# A nanobody against a Streptomyces LuxR-family regulator

The surface this nanobody covers is made mostly of helices and the loops beside them, with small nonpolar side chains lying among histidines and arginines. It belongs to a LuxR C-terminal-related transcriptional regulator from Streptomyces.

Target sequence: MATPDPSHISKAQQLVASRVVKGHSNASISAKLQRSESTVRSHIQKGSKIVGCASGSSRAMYAHALLTRKQVAPPSTPRTGIHFTAREERLLHALVTHSRIDDIARAAGIHRDDVRLETDALRCKTRALNNAHLVGIAHSLKIFERAAHEAPEGAPHASVPGL

Starting nanobody: QVQLVESGGGLVQAGGSLKVSCAASGRYFSFYSMAWFRQAPGKEREFVSGINPGGNTKYADSVKGRFTISRDNTKNTVSLQMDSLKPEDTAVYYCAAVHGLLLRLDIEEFYSYWGQGTQVTVSS

A model of the two together, with the target as the first chain:
Amino acid sequence: MATPDPSHISKAQQLVASRVVKGHSNASISAKLQRSESTVRSHIQKGSKIVGCASGSSRAMYAHALLTRKQVAPPSTPRTGIHFTAREERLLHALVTHSRIDDIARAAGIHRDDVRLETDALRCKTRALNNAHLVGIAHSLKIFERAAHEAPEGAPHASVPGL
Amino acid sequence: QVQLVESGGGLVQAGGSLKVSCAASGRYFSFYSMAWFRQAPGKEREFVSGINPGGNTKYADSVKGRFTISRDNTKNTVSLQMDSLKPEDTAVYYCAAVHGLLLRLDIEEFYSYWGQGTQVTVSS
Repeated sequence: MATPDPSHISKAQQLVASRVVKGHSNASISAKLQRSESTVRSHIQKGSKIVGCASGSSRAMYAHALLTRKQVAPPSTPRTGIHFTAREERLLHALVTHSRIDDIARAAGIHRDDVRLETDALRCKTRALNNAHLVGIAHSLKIFERAAHEAPEGAPHASVPGL
Repeated sequence: QVQLVESGGGLVQAGGSLKVSCAASGRYFSFYSMAWFRQAPGKEREFVSGINPGGNTKYADSVKGRFTISRDNTKNTVSLQMDSLKPEDTAVYYCAAVHGLLLRLDIEEFYSYWGQGTQVTVSS
């Protein structure tokens, strides 16, 4: 295969992206790669388009798209035994699907005034450096790949008919 | 893990209508971008229509005005209403899904989960 995959980010973009999912800042990435912060921002912007991010996507949404498309490896988890409540899982899903606080709140089923506080609690629980790193850790824990049928004991199974 | 099962395919006369549906497992369906692709015998699979968690839709030019994609997040289904069917619409129709808000709904490589397909045959 000589033709580049149009959905695959470039090597330069991958070097930046691999650090984004580990929670590195643009300044830290700029220093490490010996490239201007303007160049780092350009790589992120261009990479976002390639992996299909909507205009105005958050850094967390970019991290999610990168990891979903396997463009970068997920980061190591800082600890084992991390467990999320159903409320926390729903917030994680909302954070990677919406950028506006009102939309995140609605999708997560929480009050808009609580979004930042509860997101901060998730970062604390996971020892994540920021929301992009939080999403990276959630990918390492396979949060977005799990079936949602692990409801409380006795909950009815609502699987797809005919499987 | 998301499992996708298509239904509603069949044989229909040209000019007729048919609705195909895709049922998805799991309770996080509302966070997925969904699409329909189709593959006719001897041809490459092509995009038909997609819908993301924000409700934005996209249609291939060949089906605009004739096909309507919709989703029902309470029933975990995405559906494709196909009107004014032509023999050229004959294909196996596949449901596809990926977690997150996808802008480029028509890129096959972005989708992580695929159904087994349902046959739609349009007779002349």

At the start, the binder's CDR1 and CDR2 loops meet the target helix carrying Arg90, His93 and Thr97. CDR3 reaches across the target's His64 to the loop around Gly52.

All structures and binding outcomes here are computational estimates, and none has been measured. Each design mutates the best one so far, called the incumbent, and is compared with it.

## The contacts of the three loops

What happens when the binder's Pro53 goes to Asp in CDR2 and Leu102 to Phe in CDR3? Predicted affinity decreases sharply. In the incumbent, Pro53 rests on the target's Thr97 and Leu102 on its Gly52, whereas the mutant cannot be placed reliably. A charge at a packing site or a bulky ring against the target's backbone could be responsible, but the pair does not reveal which.

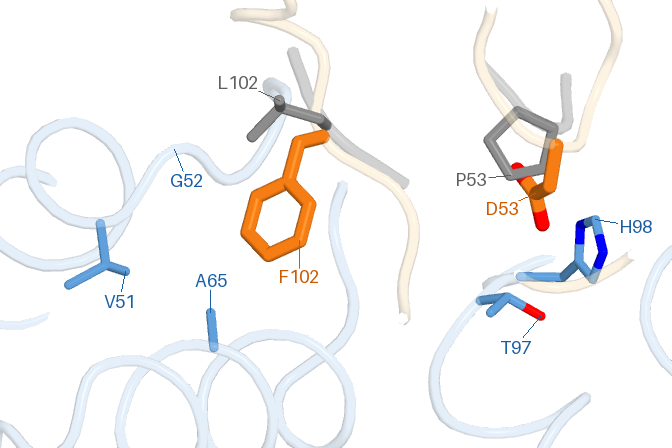
Binder mutations Pro53 to Asp and Leu102 to Phe near target Thr97 and Gly52, with old side chains gray, new ones orange and target residues blue. Dashes in these pictures mark polar contacts in a single prediction; only those that persist from model to model count as bonds in the text.

How does the binder fare with Phe31 to Met in CDR1 and His99 to Ser in CDR3? It is a far poorer predicted binder. Phe31 lies against the target's Arg90, His93, Ala94, Thr97 and Ala107, while His99 hydrogen-bonds to its His64 and His93 and touches Phe144. With both rings gone, no dependable binding mode emerges. Methionine may lack the flat face needed, and serine the reach.

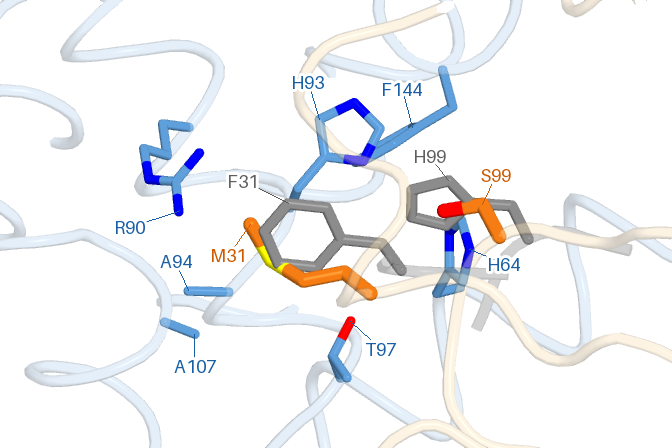
Binder mutations Phe31 to Met and His99 to Ser, with target residues including His64, Arg90, His93 and Phe144.

What about Val98 to Pro with Leu101 to Thr, both in CDR3? This design is greatly inferior by the score. Val98 only grazes the target's Thr68 and Arg69, and Leu101 leans on its Met61; the mutant's position is uncertain. Proline might distort the base of the loop, though its effect cannot be separated from threonine's.

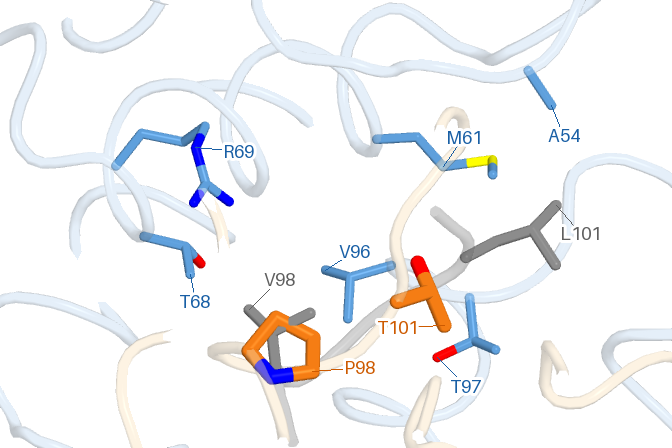
Binder mutations Val98 to Pro and Leu101 to Thr, laid onto the incumbent's pose near target Met61, Thr68 and Arg69.

## The margins of the interface

Does Leu105 to Phe in CDR3 make a difference? It is predicted to improve binding, and this design becomes the incumbent. Neither side chain keeps a steady hold on the target. Elsewhere, the binder's Gly26 gains a backbone-to-backbone hydrogen bond with target Ala148, and its Phe110 loses contact with target Gly52. These indirect changes do not clearly explain the gain.

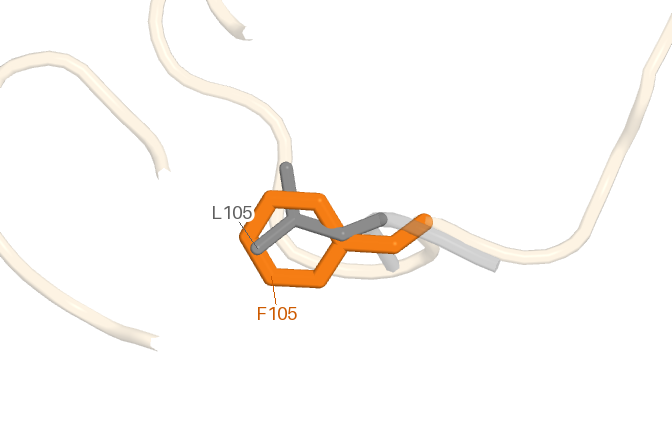
Binder mutation Leu105 to Phe, with no target residue near enough to draw.

What follows from Tyr32 to Gln in CDR1? The mutation is predicted to be very harmful. Tyrosine merely brushes the target's Phe144, yet with glutamine the binder finds no convincing placement. So light a contact hardly accounts for this, and the ring may instead support the binder's own loops.

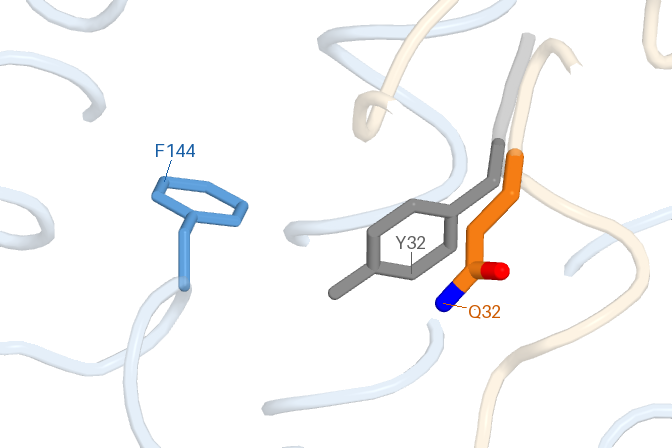
Binder mutation Tyr32 to Gln beside target Phe144.

And Ser30 to Thr, in the same loop? Predicted affinity is about unchanged, so the incumbent stays. Both residues just skim the target's Arg90, and the extra methyl group adds no packing. The bond from binder Gly26 to target Ala148 disappears, which suggests it matters little.

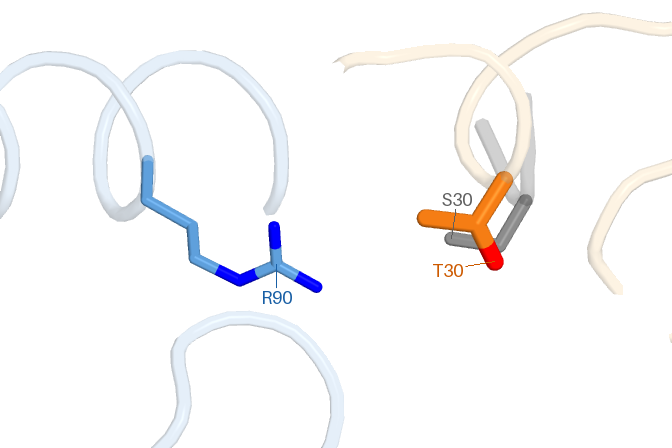
Binder mutation Ser30 to Thr beside target Arg90.

## CDR1 and the helix around target His93

What does adding a hydroxyl do, in the binder's Phe31 to Tyr? It is predicted to impair binding severely. Tyrosine still sits against the target's His93, Ala94, Thr97 and Ala107, and it hydrogen-bonds to the Ala107 backbone, but the packing on Arg90 is lost. So are binder Gly26's bond to target Ala148 and a salt bridge from binder Arg27 to target Glu150. Accommodating the hydroxyl may displace the loop, costing more than the new hydrogen bond returns.

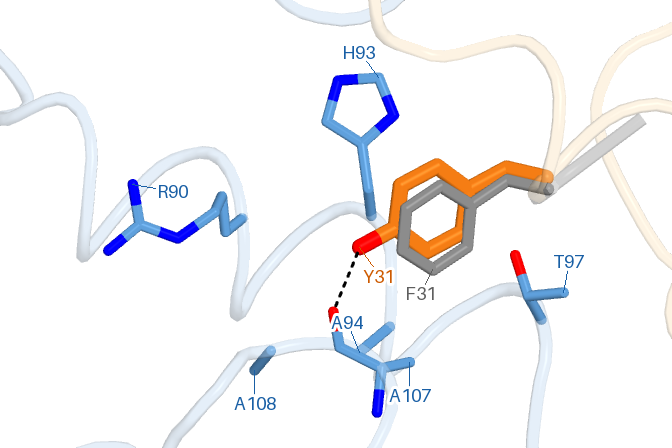
Binder mutation Phe31 to Tyr among target Arg90, His93, Ala94, Thr97 and Ala107.

How does a smaller residue compare there, with Phe31 to Thr? The design is far inferior by the score. Phenylalanine's broad contact with the target helix gives way to a complex that cannot be modelled with confidence. Threonine is probably too short to cover the same patch.

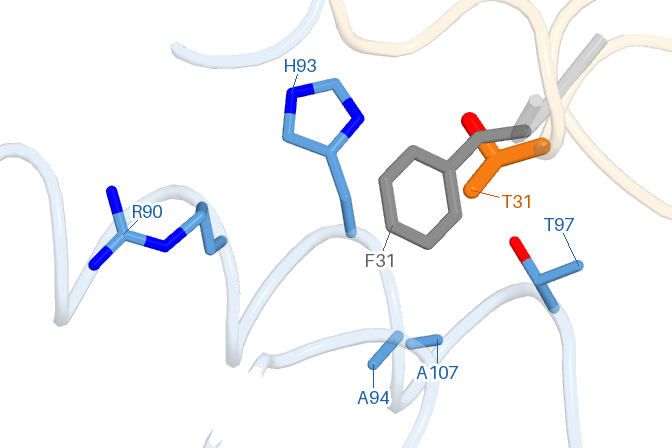
Binder mutation Phe31 to Thr facing target Arg90, His93, Ala94, Thr97 and Ala107.

What if Phe31 to Thr comes with Gly26 to Leu, also in CDR1? Predicted affinity again decreases steeply. The incumbent has Gly26's backbone bond to target Ala148 as well as the Phe31 packing, while the mutant has no settled pose. Since Thr31 alone does great damage, this shows only that Leu26 fails to rescue it.

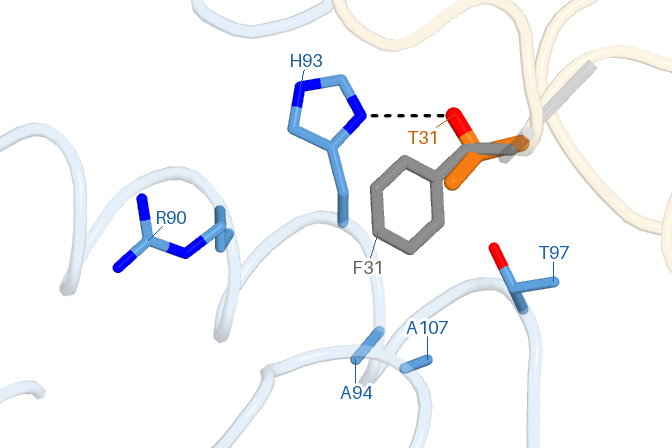
Binder mutation Phe31 to Thr in the double mutant, with target Arg90, His93, Ala94, Thr97 and Ala107.

## Around target Met61, Thr97 and Phe144

What is the effect of Leu101 to Asn in CDR3? The result is a better predicted binder and the new incumbent, with Phe105 retained. Leucine touches the target's Met61; asparagine keeps that contact and also meets Thr97. Its compact, polar amide may suit a site bordered by both a methionine and a hydroxyl-bearing threonine.

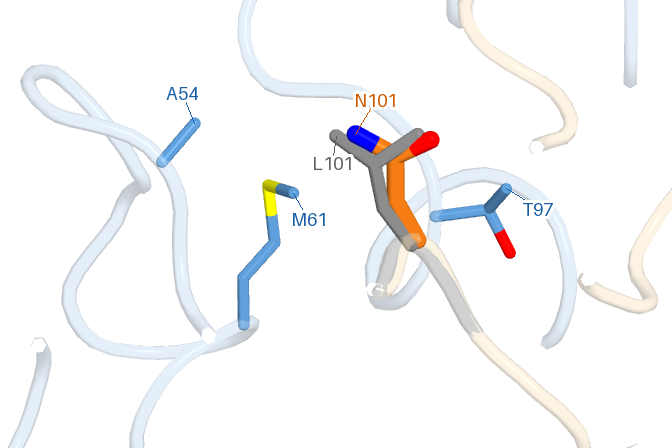
Binder mutation Leu101 to Asn near target Ala54, Met61 and Thr97.

How does Tyr32 to His in CDR1 turn out? It is predicted to be harmless but brings no gain, and is not kept. Tyrosine's faint contact with the target's Phe144 vanishes, and histidine makes no lasting one of its own. Set beside the glutamine result, this suggests that an aromatic ring here matters more than touching the target.

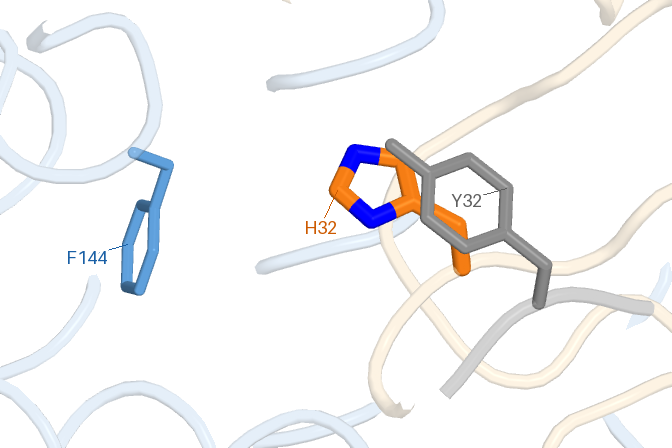
Binder mutation Tyr32 to His beside target Phe144.

What comes of Pro53 to Leu in CDR2? This is a much poorer predicted binder. Both residues press against the target's Thr97, so the contacts offer no explanation. Proline's rigid ring may hold the loop in shape, which would also fit the earlier design containing Asp53.

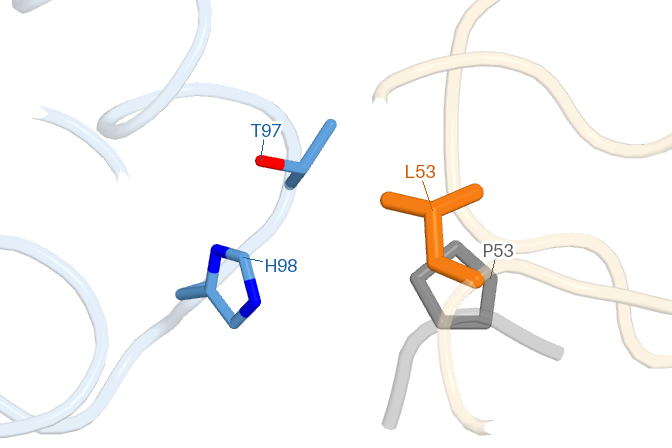
Binder mutation Pro53 to Leu next to target Thr97 and His98.

## CDR1 near target Glu89

Where do Tyr28 to Arg and Tyr32 to Phe, both in CDR1, leave the binder? Together they are predicted to impair binding greatly. In the incumbent, Tyr28 hydrogen-bonds to the target's Glu89 and lies along Arg90 and His93, while Tyr32 grazes Phe144. The mutant yields no trustworthy pose. Arginine beside target Arg90 is the likelier cause, since position 32 tolerates histidine's ring, but neither mutation is tested alone.

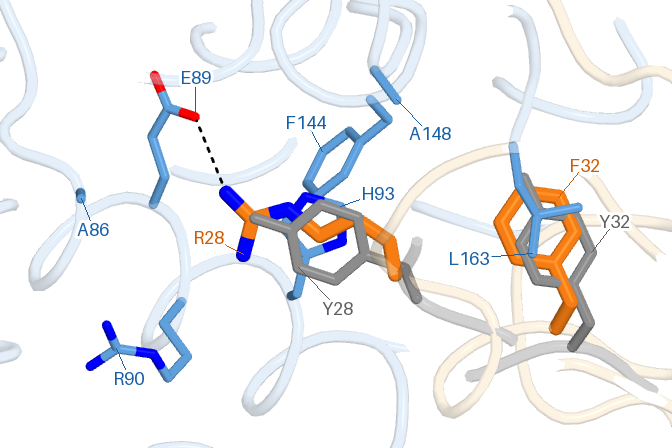
Binder mutations Tyr28 to Arg and Tyr32 to Phe, with target residues including Glu89, Arg90, His93 and Phe144.

What about the neighbouring CDR1 mutations Arg27 to Asn and Tyr28 to Ser? Predicted affinity decreases. Asn27 settles against the target's Ala148, where arginine only brushes Ala148 and His149. Ser28, however, loses tyrosine's bond to target Glu89 and its packing, keeping just a slight touch on His93, and the binder shifts. Losing the ring plausibly outweighs the new contact.

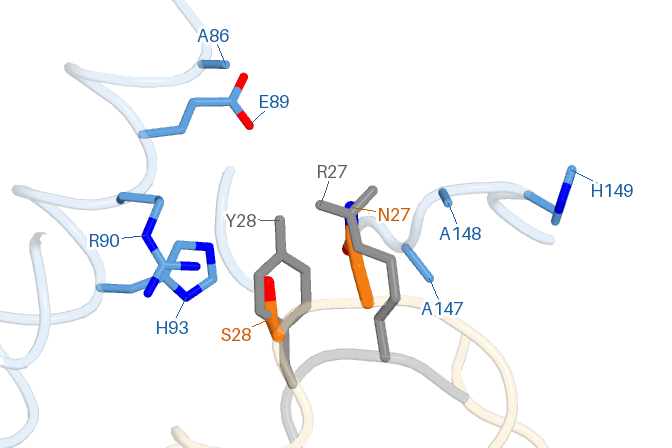
Binder mutations Arg27 to Asn and Tyr28 to Ser near target Glu89, Arg90, His93, Ala148 and His149.

## CDR3 near target Gly52 and Arg69

What do Leu102 to Asn and Ser112 to Thr do in CDR3? The design is superior by the score and becomes the incumbent. Asn102 trades leucine's packing on the target's Gly52 for a hydrogen bond to Arg69. Thr112 lightly touches target Thr68, where serine has no stable contact, and the binder's Arg104 gains packing on target Ile50. An amide oxygen is a natural partner for arginine, though either mutation could contribute to the gain.

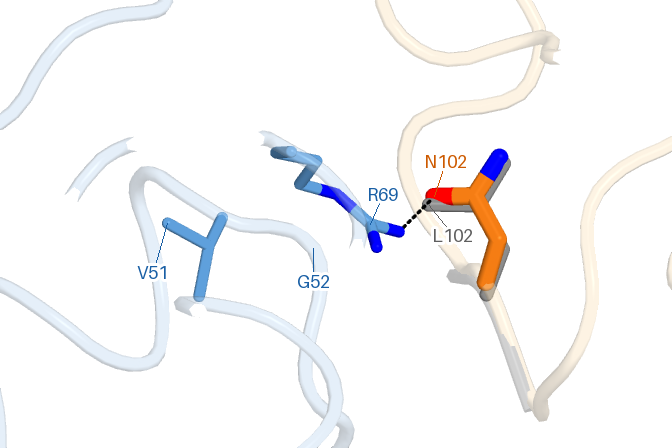
Binder mutation Leu102 to Asn with target Val51, Gly52 and Arg69.

## The whole interface

The best design overall carries Leu101 to Asn, Leu102 to Asn, Leu105 to Phe and Ser112 to Thr, all in CDR3. It is a far better predicted binder than the starting nanobody, and its interface is modelled with confidence.

Final sequence: QVQLVESGGGLVQAGGSLKVSCAASGRYFSFYSMAWFRQAPGKEREFVSGINPGGNTKYADSVKGRFTISRDNTKNTVSLQMDSLKPEDTAVYYCAAVHGNNLRFDIEEFYTYWGQGTQVTVSS

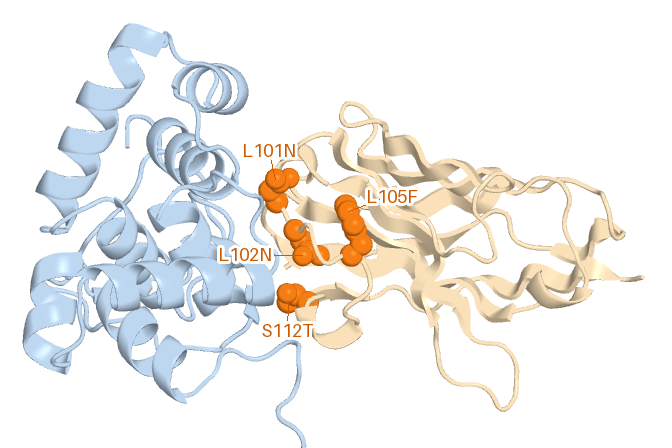
The final complex, with the target pale blue, the binder pale orange and the side chains that differ from the start as orange spheres.

The predictions favor binder rings against the helix around target His93: Tyr28 to pack and bond to Glu89, Phe31 to cover the patch from Arg90 to Ala107, Pro53 against Thr97, and His99 to bridge His64 and His93. The evidence is most direct for Phe31 and Pro53, each mutated alone.

In CDR3, they favor asparagine at 101, phenylalanine at 105, and Asn102 together with Thr112. The modelled interface also includes binder Leu103 pairing its backbone with target Gly52, Arg104 bonding to the backbone of target Pro6 and Ile50, and Phe110 resting on target Ser7, Val51 and Arg69, although no mutation tests these.

The predictions argue against shrinking the binder's Phe31 or adding a hydroxyl to it, replacing Pro53 with leucine, and giving up the ring at 32 or, less certainly, at 28.